Q: The target is the plasmid stabilization protein from Methylocystis, or possibly one domain of it: MIVRYARRAERDLAFILSYLAARSPAGARQVAAHLQASIEFIAENPGGGMATRNPRLFVKVVPKYPYKIFYRLHEQVVEIVHIRHSSRRPWLK

The starting nanobody, numbered sequentially along its chain, is: QVQLQESGGGLVQPGGSLRLSCAASGSPVRNKVMGWYRQPPGKQREWVATILIIMFTFYADSVKGRFAISRDNAKNTVYLQMNDLKPEDTAVYYCNAASTKASSWGQGTQVTVSS

In silico complex, binder last:
């Protein structure tokens, strides 16, 4: 499926990765690779995420890192809506 | 899966510029975290620059302000524009496609900066 990013998701990615890159460029590269893998999984397996209370909104948990990817499914498009850090932040200190 | 071929290296004087190219085949670069690494003589490979799927870029401190990574999705190619080159930039430069499984690497292109 084609992947599109909502403006909010682009801002979330920029914020998360610029924060990490300033602290640890190696950590930022690792998180970016896992975000990439999760988005590729969504594009290949659009039904593989969890439904939210909104029937059009799904969530995929990123392995190993405390991020959730929220997305919508359209006929041929996966729209990445926003990306959130989980409510717990022990690794961000 | 993705095959990477670097080009554009060569001999250049200090203060000069080069543009490296990384042509990809087998898979699109537009949805991948792409990067440049370098191996100076007698040293381990070190990270230089990264470009993300949303065109966000970040750099090693030693090259900030002098190097620029970019991507042309239509040509399936990643570039490294290197300006104000210094002798310490002498290295074999490698293109990389990131993966949580097995990263893909090119064969490298030699950059030599000498007075």

A: All structures and effects on binding here are computed predictions, not measurements.

Q: What happens with Phe58→Leu in the nanobody's CDR2 and Ala98→Lys in its CDR3?

A: Predicted binding is about unchanged, so the starting design remains the current lead. Phe58 rests against target Ala21, Pro25, Ala28 and Arg29, which the smaller leucine only grazes. Lys98 loses alanine's backbone hydrogen bond to target Gln36 but meets target Ala33, while binder Ile53 gains target Leu13. The gains may offset the losses.

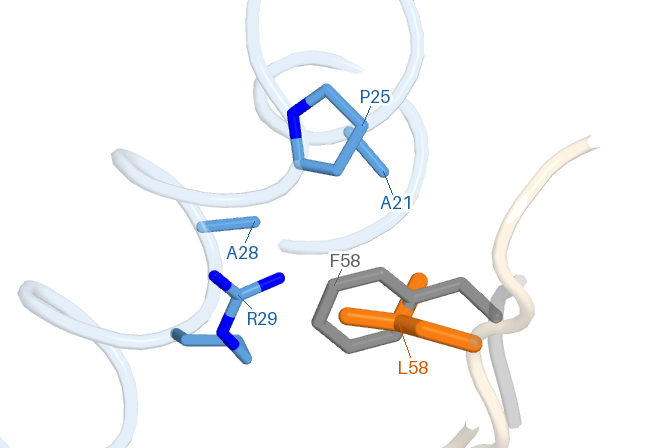
Phe58→Leu beside target Ala21, Pro25, Ala28 and Arg29, with the old side chain gray, the new one orange and target residues blue. In every panel, a dashed line is a polar contact in that particular model; the text follows the consensus of the predictions, so the two can differ.

Q: How about Leu52→Phe and Ile53→Phe, both in CDR2?

A: This mutant is expected to bind about as well as the current lead and is not kept. Phe52 extends leucine's contact with target Leu17 to Leu13, Ala32, Leu35 and Gln36. Phe53 keeps target Tyr5, adds Gln36 and Ile39, and hydrogen-bonds to Gln36 through the backbone. However, binder Ile54 loses target Tyr5 and Leu13, so the rings may gain at their neighbor's expense.

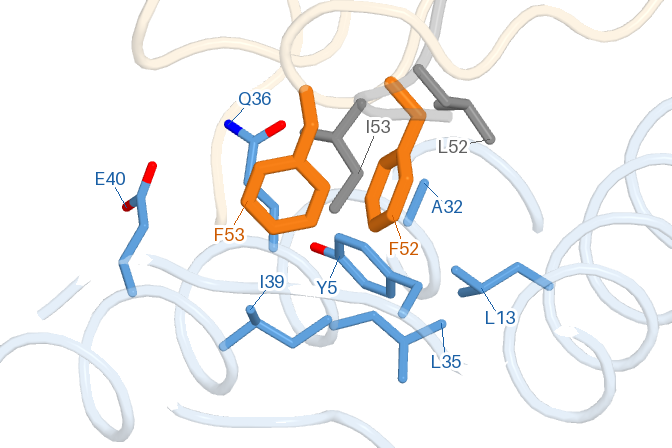
Leu52→Phe and Ile53→Phe with target Tyr5, Leu13, Ala32, Leu35, Gln36 and Ile39.

Q: And Ile53→Glu with Ala98→Val?

A: The pair is predicted to impair binding severely. Ile53 normally lies against target Tyr5, and Ala98 makes its backbone bond to target Gln36, but the mutant has no reliable docked position to compare. A charge may be unwelcome at that nonpolar contact, though the valine could also contribute.

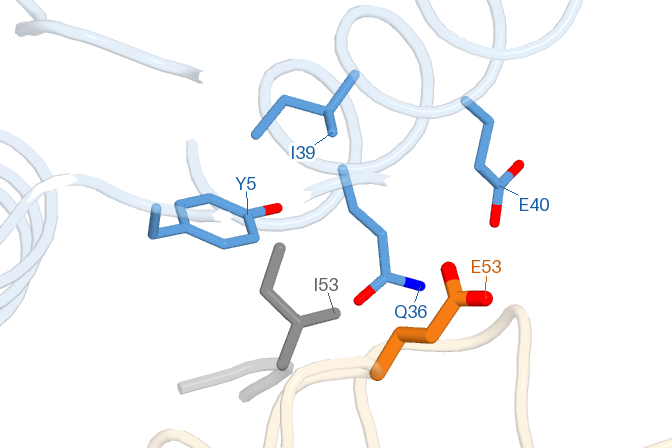
Ile53→Glu near target Tyr5, Gln36, Ile39 and Glu40.

Q: What do Asn31→Thr and Val33→Ala do in CDR1?

A: They give what is expected to be a much weaker binder. Thr31 forms a backbone hydrogen bond to target Gln36, which asparagine only brushed. Ala33 in the binder keeps its own backbone bond to Gln36 but loses valine's packing against that residue and target Ala32. The salt bridge from binder Lys32 to target Glu40 also disappears, as does Ala98's hydrogen bond, suggesting that the disturbance spreads beyond the mutated residues.

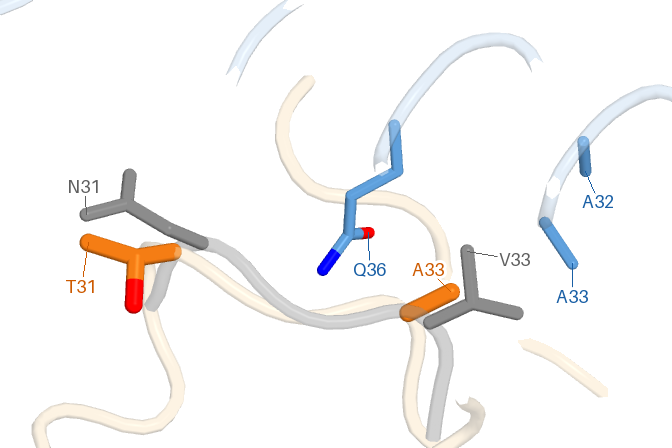
Val33→Ala and Asn31→Thr beside target Ala32, Ala33 and Gln36.

Q: What about Thr100→Val in CDR3?

A: No real change in binding is predicted, and the current lead stays. Valine resembles threonine in shape, with a methyl in place of the hydroxyl. It keeps the contacts with target Ala33 and His34 and adds Ala37, so the hydroxyl seems dispensable.

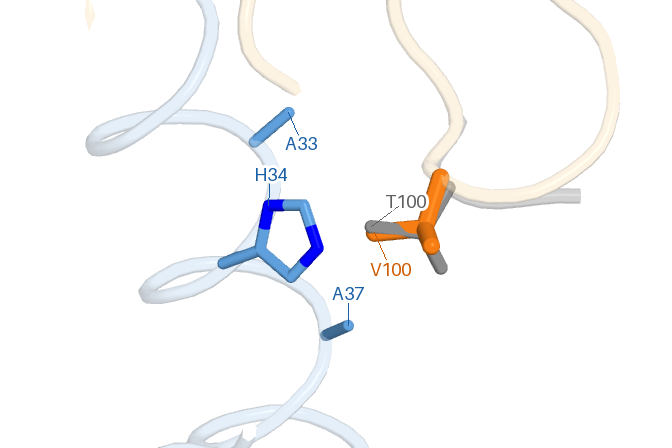
Thr100→Val against target Ala33, His34 and Ala37.

Q: How does Phe58→Glu fare?

A: It is predicted to impair binding. Of the ring's target partners, glutamate keeps only Ala21, losing Pro25, Ala28 and Arg29. No salt bridge to Arg29 appears, and a new contact between binder Ile53 and target Gln36 does not compensate. This helical surface appears to prefer nonpolar cover to a negative charge.

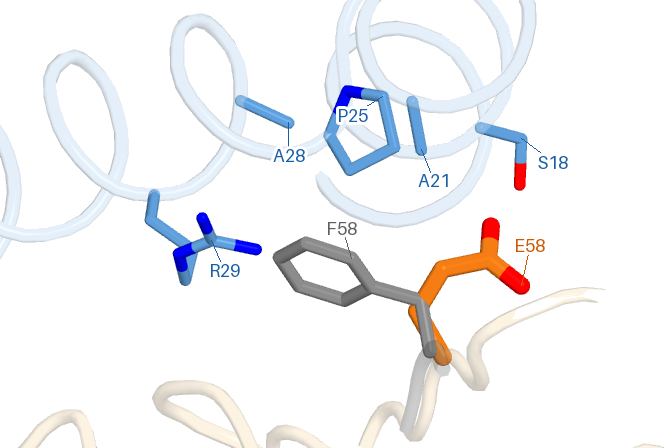
Phe58→Glu near target Ser18, Ala21, Pro25, Ala28 and Arg29.

Q: And Leu52→Phe by itself?

A: This mutant is expected to be a stronger binder and becomes the current lead. Where leucine meets only target Leu17, the ring also reaches Leu13, Ala32 and Leu35, plausibly filling more of the hydrophobic space between the helices. Binder Ile54 keeps its contacts this time, which suggests that Phe53 cancelled the benefit in the earlier pair.

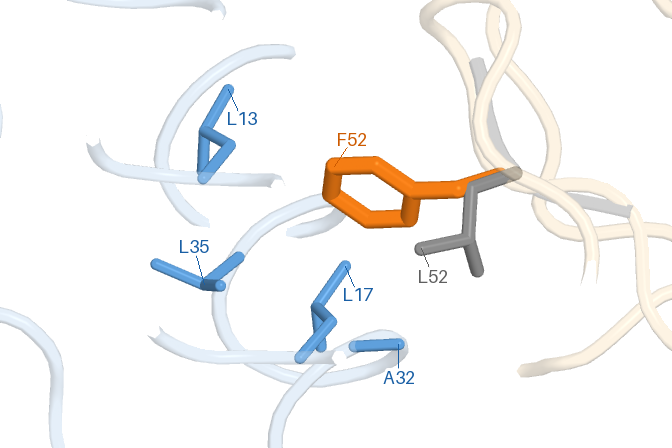
Leu52→Phe among target Leu13, Leu17, Ala32 and Leu35.

Q: What follows from Lys32→Gly in CDR1 and Phe56→Met in CDR2?

A: Together they are predicted to impair binding, so the Phe52 design stays. Glycine cannot make lysine's salt bridge to target Glu40. The nanobody shifts, and Met56 meets target Tyr5, Glu10 and Leu13 instead of the ring's Ala14, Leu17 and Ser18. Some contacts form elsewhere, but binder Val33 loses its hydrogen bond to target Gln36, and Ile54 loses target Leu13. Either mutation could drive the shift.

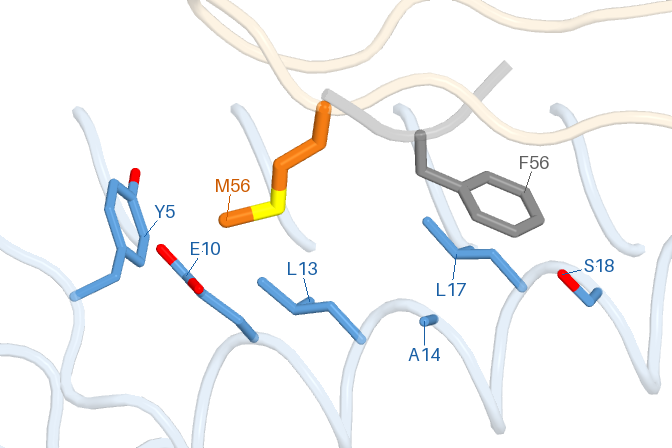
Phe56→Met with target Tyr5, Glu10, Leu13, Ala14, Leu17 and Ser18.

Q: What about Phe56→Tyr with Ser99→Gly in CDR3?

A: A weaker binder is expected. Tyrosine covers target Ala14, Leu17 and Ser18 just as phenylalanine does, and neither residue at binder position 99 touches the target consistently. The contacts do not explain the decline, although the added hydroxyl or a more flexible CDR3 might.

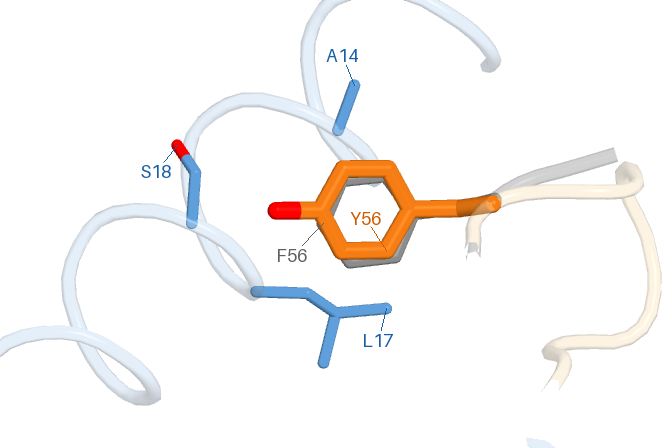
Phe56→Tyr against target Ala14, Leu17 and Ser18.

Q: And Phe58→Val with Ser99→Arg?

A: This combination is predicted to impair binding. The short valine keeps target Ala21 but loses Ala28 and Arg29, while Arg99 only skims target Ala33, where serine had no stable contact. Packing rearranges nearby: binder Phe52 trades target Leu13 and Leu35 for Ala28, binder Thr50 meets target Arg29, and binder Lys32 replaces Val33 in packing against target Gln36.

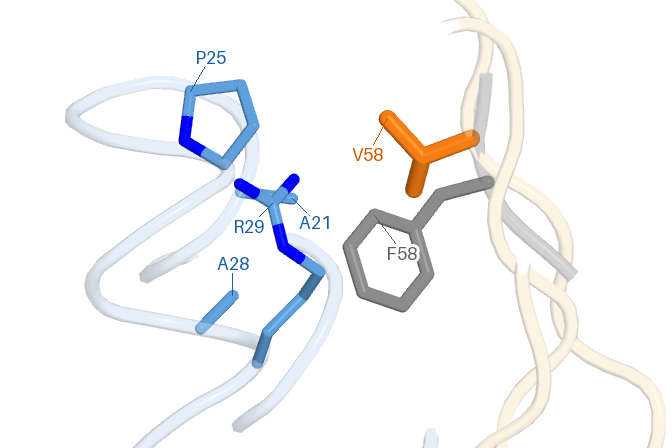
Phe58→Val near target Ala21, Pro25, Ala28 and Arg29.

Q: What do Ile54→Leu in CDR2 and Ala98→Gly do?

A: They are predicted to impair binding greatly. In the current lead, Ile54 nestles against target Tyr5, Glu10 and Leu13, and Ala98 hydrogen-bonds to target Gln36. The mutant cannot be placed on the target with confidence. Altered branching at 54 or a looser backbone at 98 could be responsible, and this pair cannot separate them.

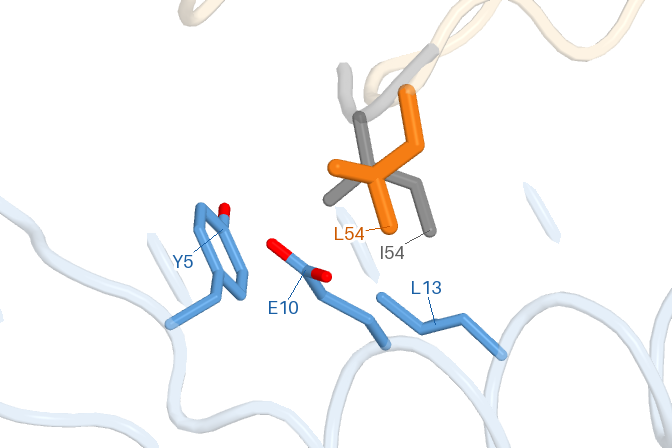
Ile54→Leu near target Tyr5, Glu10 and Leu13.

Q: What if Phe58→Val comes with Thr100→Val?

A: Predicted binding stays roughly level, and neither mutation is kept. Val58 again retains only target Ala21, with the same rearrangement nearby, while Val100 preserves threonine's contacts with target Ala33 and His34. So Val58 can be tolerated. Either Arg99 caused the earlier decline or Val100 compensates here.

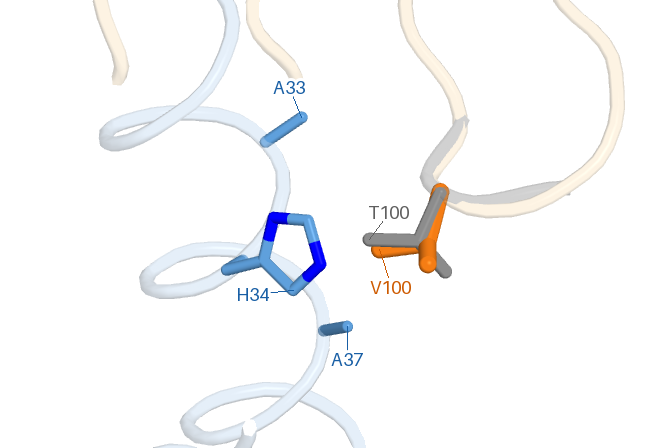
Thr100→Val beside target Ala33, His34 and Ala37.

Q: How about Phe56→Arg and Phe58→Ile?

A: The mutant is expected to be a far weaker binder. The rings had covered target Ala14, Leu17, Ser18, Ala21, Ala28 and Arg29. Now the nanobody moves, with Arg56 just brushing target Glu10 and Ile58 target Leu17. Binder Phe52 loses target Leu35, and Ala98 loses its hydrogen bond. Removing both rings while adding a charge probably leaves too little hydrophobic packing to hold the original position.

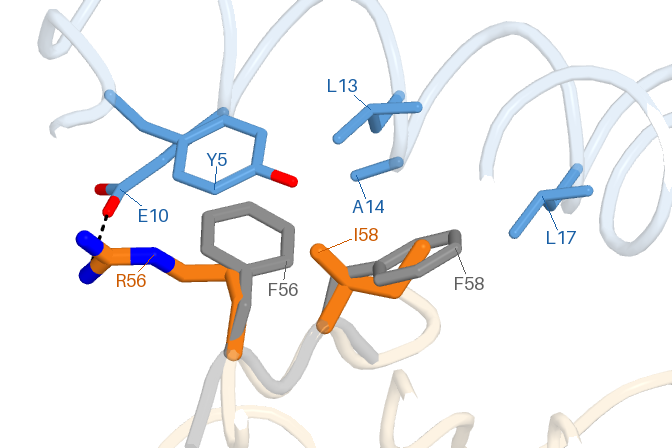
Phe58→Ile and Phe56→Arg near target Tyr5, Glu10, Leu13, Ala14 and Leu17, with the old binder superimposed on the new pose.

Q: And Ala98→Ile alone?

A: It is predicted to make little difference to binding and is not carried forward. The backbone hydrogen bond to target Gln36 gives way to packing against target Arg29 and Ala33. As with Lys98, a larger side chain seems to trade one interaction for another.

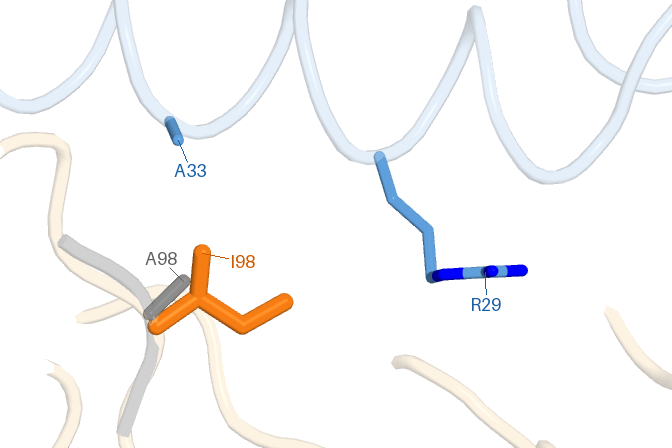
Ala98→Ile beside target Arg29 and Ala33.

Q: What happens with Asn31→His and Phe52→Tyr?

A: They are predicted to impair binding sharply. His31 leaves asparagine's faint contacts with target Gln36 and Glu40 for Val3 and Tyr5 on the target's strand, hydrogen-bonding to Tyr5. Tyr52 keeps target Leu17 and Ala32 but loses Leu13 and Leu35, and binder Val33, Trp47 and Phe58 each lose some packing. The hydroxyl may suit this greasy site poorly, or the histidine may pull CDR1 out of place.

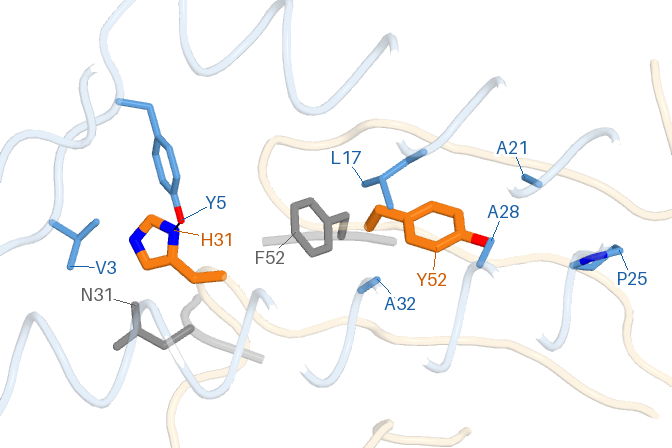
Phe52→Tyr and Asn31→His with target Val3, Tyr5, Leu17, Ala28 and Ala32.

Q: And Lys32→Ser with Phe52→Glu?

A: A much weaker binder is expected, and no dependable complex emerges. Serine lacks the charge for lysine's salt bridge to target Glu40. Glutamate would put a charge where the ring sits among target Leu13, Leu17, Ala32 and Leu35. Both are plausible penalties.

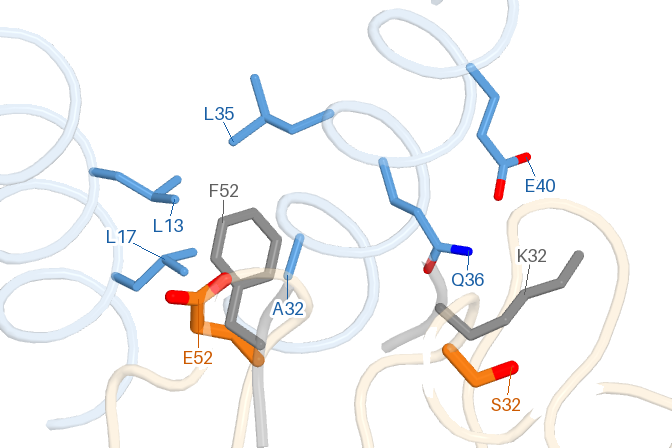
Phe52→Glu and Lys32→Ser near target Leu13, Leu17, Ala32, Leu35 and Glu40.

Q: What about Phe52→Leu with Ile53→Pro?

A: The pair is predicted to improve binding, and this mutant becomes the current lead. Leu52 keeps target Leu17 and Ala32 but gives up Leu13 and Leu35, while proline meets target Tyr5 as isoleucine did, so the contacts do not explain the gain. Because position 52 is back to its starting residue, the advantage over the starting design belongs to Pro53. Its ring restricts the backbone and may hold CDR2 in a suitable shape.

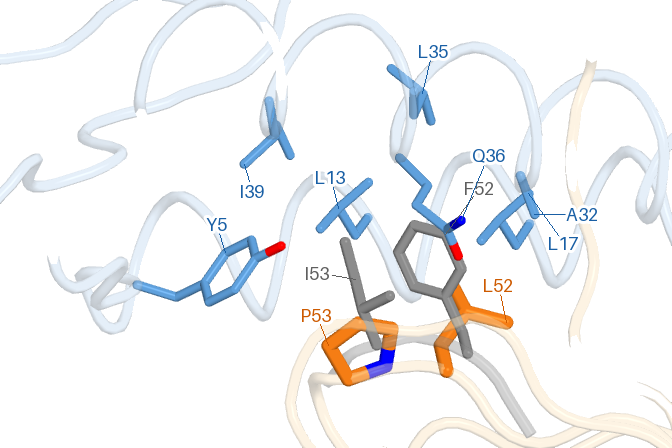
Phe52→Leu and Ile53→Pro with target Tyr5, Leu13, Leu17, Ala32 and Leu35.

Q: How does Ile54→Leu fare on its own?

A: It is predicted to impair binding severely and is not kept. Leucine still meets target Tyr5 and Glu10 but loses Leu13, while binder Lys32 gains contact with target Gln36. The two side chains are isomers, so the site appears sensitive to where the branch falls. This may also account for the earlier pair with Gly98.

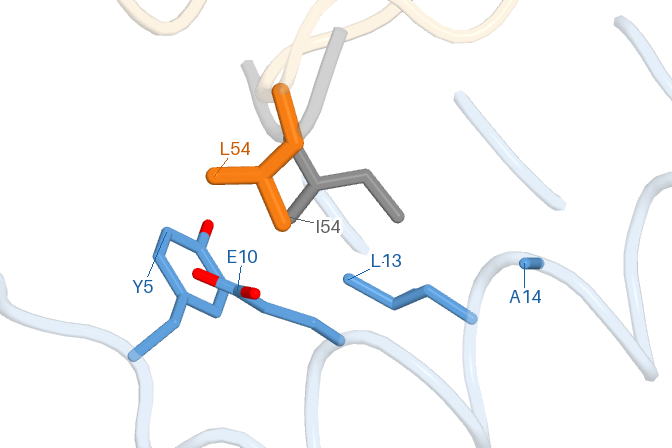
Ile54→Leu beside target Tyr5, Glu10, Leu13 and Ala14.

Q: Which design comes out best overall?

A: The one with Leu52 and Pro53, which differs from the start only by Ile53→Pro. It is expected to be a far stronger binder than the start, and its interface is predicted with confidence. Its sequence is: QVQLQESGGGLVQPGGSLRLSCAASGSPVRNKVMGWYRQPPGKQREWVATILPIMFTFYADSVKGRFAISRDNAKNTVYLQMNDLKPEDTAVYYCNAASTKASSWGQGTQVTVSS

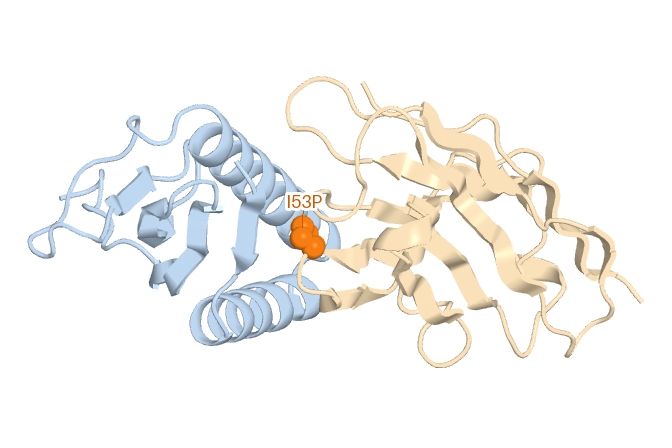
The whole final complex, with the target pale blue, the binder pale orange and the side chain changed by Ile53→Pro shown as orange spheres.

Q: What does this target want from a binder?

A: The predictions favor a shape-matched, hydrophobic CDR2. That means proline at 53 against target Tyr5, isoleucine at 54 reaching target Leu13, and a nonpolar residue at 52 over target Leu17 and Ala32. Phenylalanine beats leucine at 52 beside Ile53 but is untested beside Pro53. Phe56 covers target Ala14, Leu17 and Ser18, and Phe58 covers the stretch from Ala21 to Arg29, where smaller nonpolar residues are sometimes tolerated.

Around this core, the favored design pairs binder Lys32 with target Glu40 and sets binder Val33 against target Ala32 and Gln36. In its framework, Trp47 rests on target Pro25 and Arg29, and Tyr37 hydrogen-bonds to Arg29. CDR3 is more forgiving, accepting isoleucine at 98 or valine at 100 without predicted gain.

The predictions argue most clearly against leucine at 54 and glutamate at 58. Other charges or added hydroxyls in CDR2, and changes to binder positions 31 to 33, also look unfavorable, though that evidence comes only from paired mutations.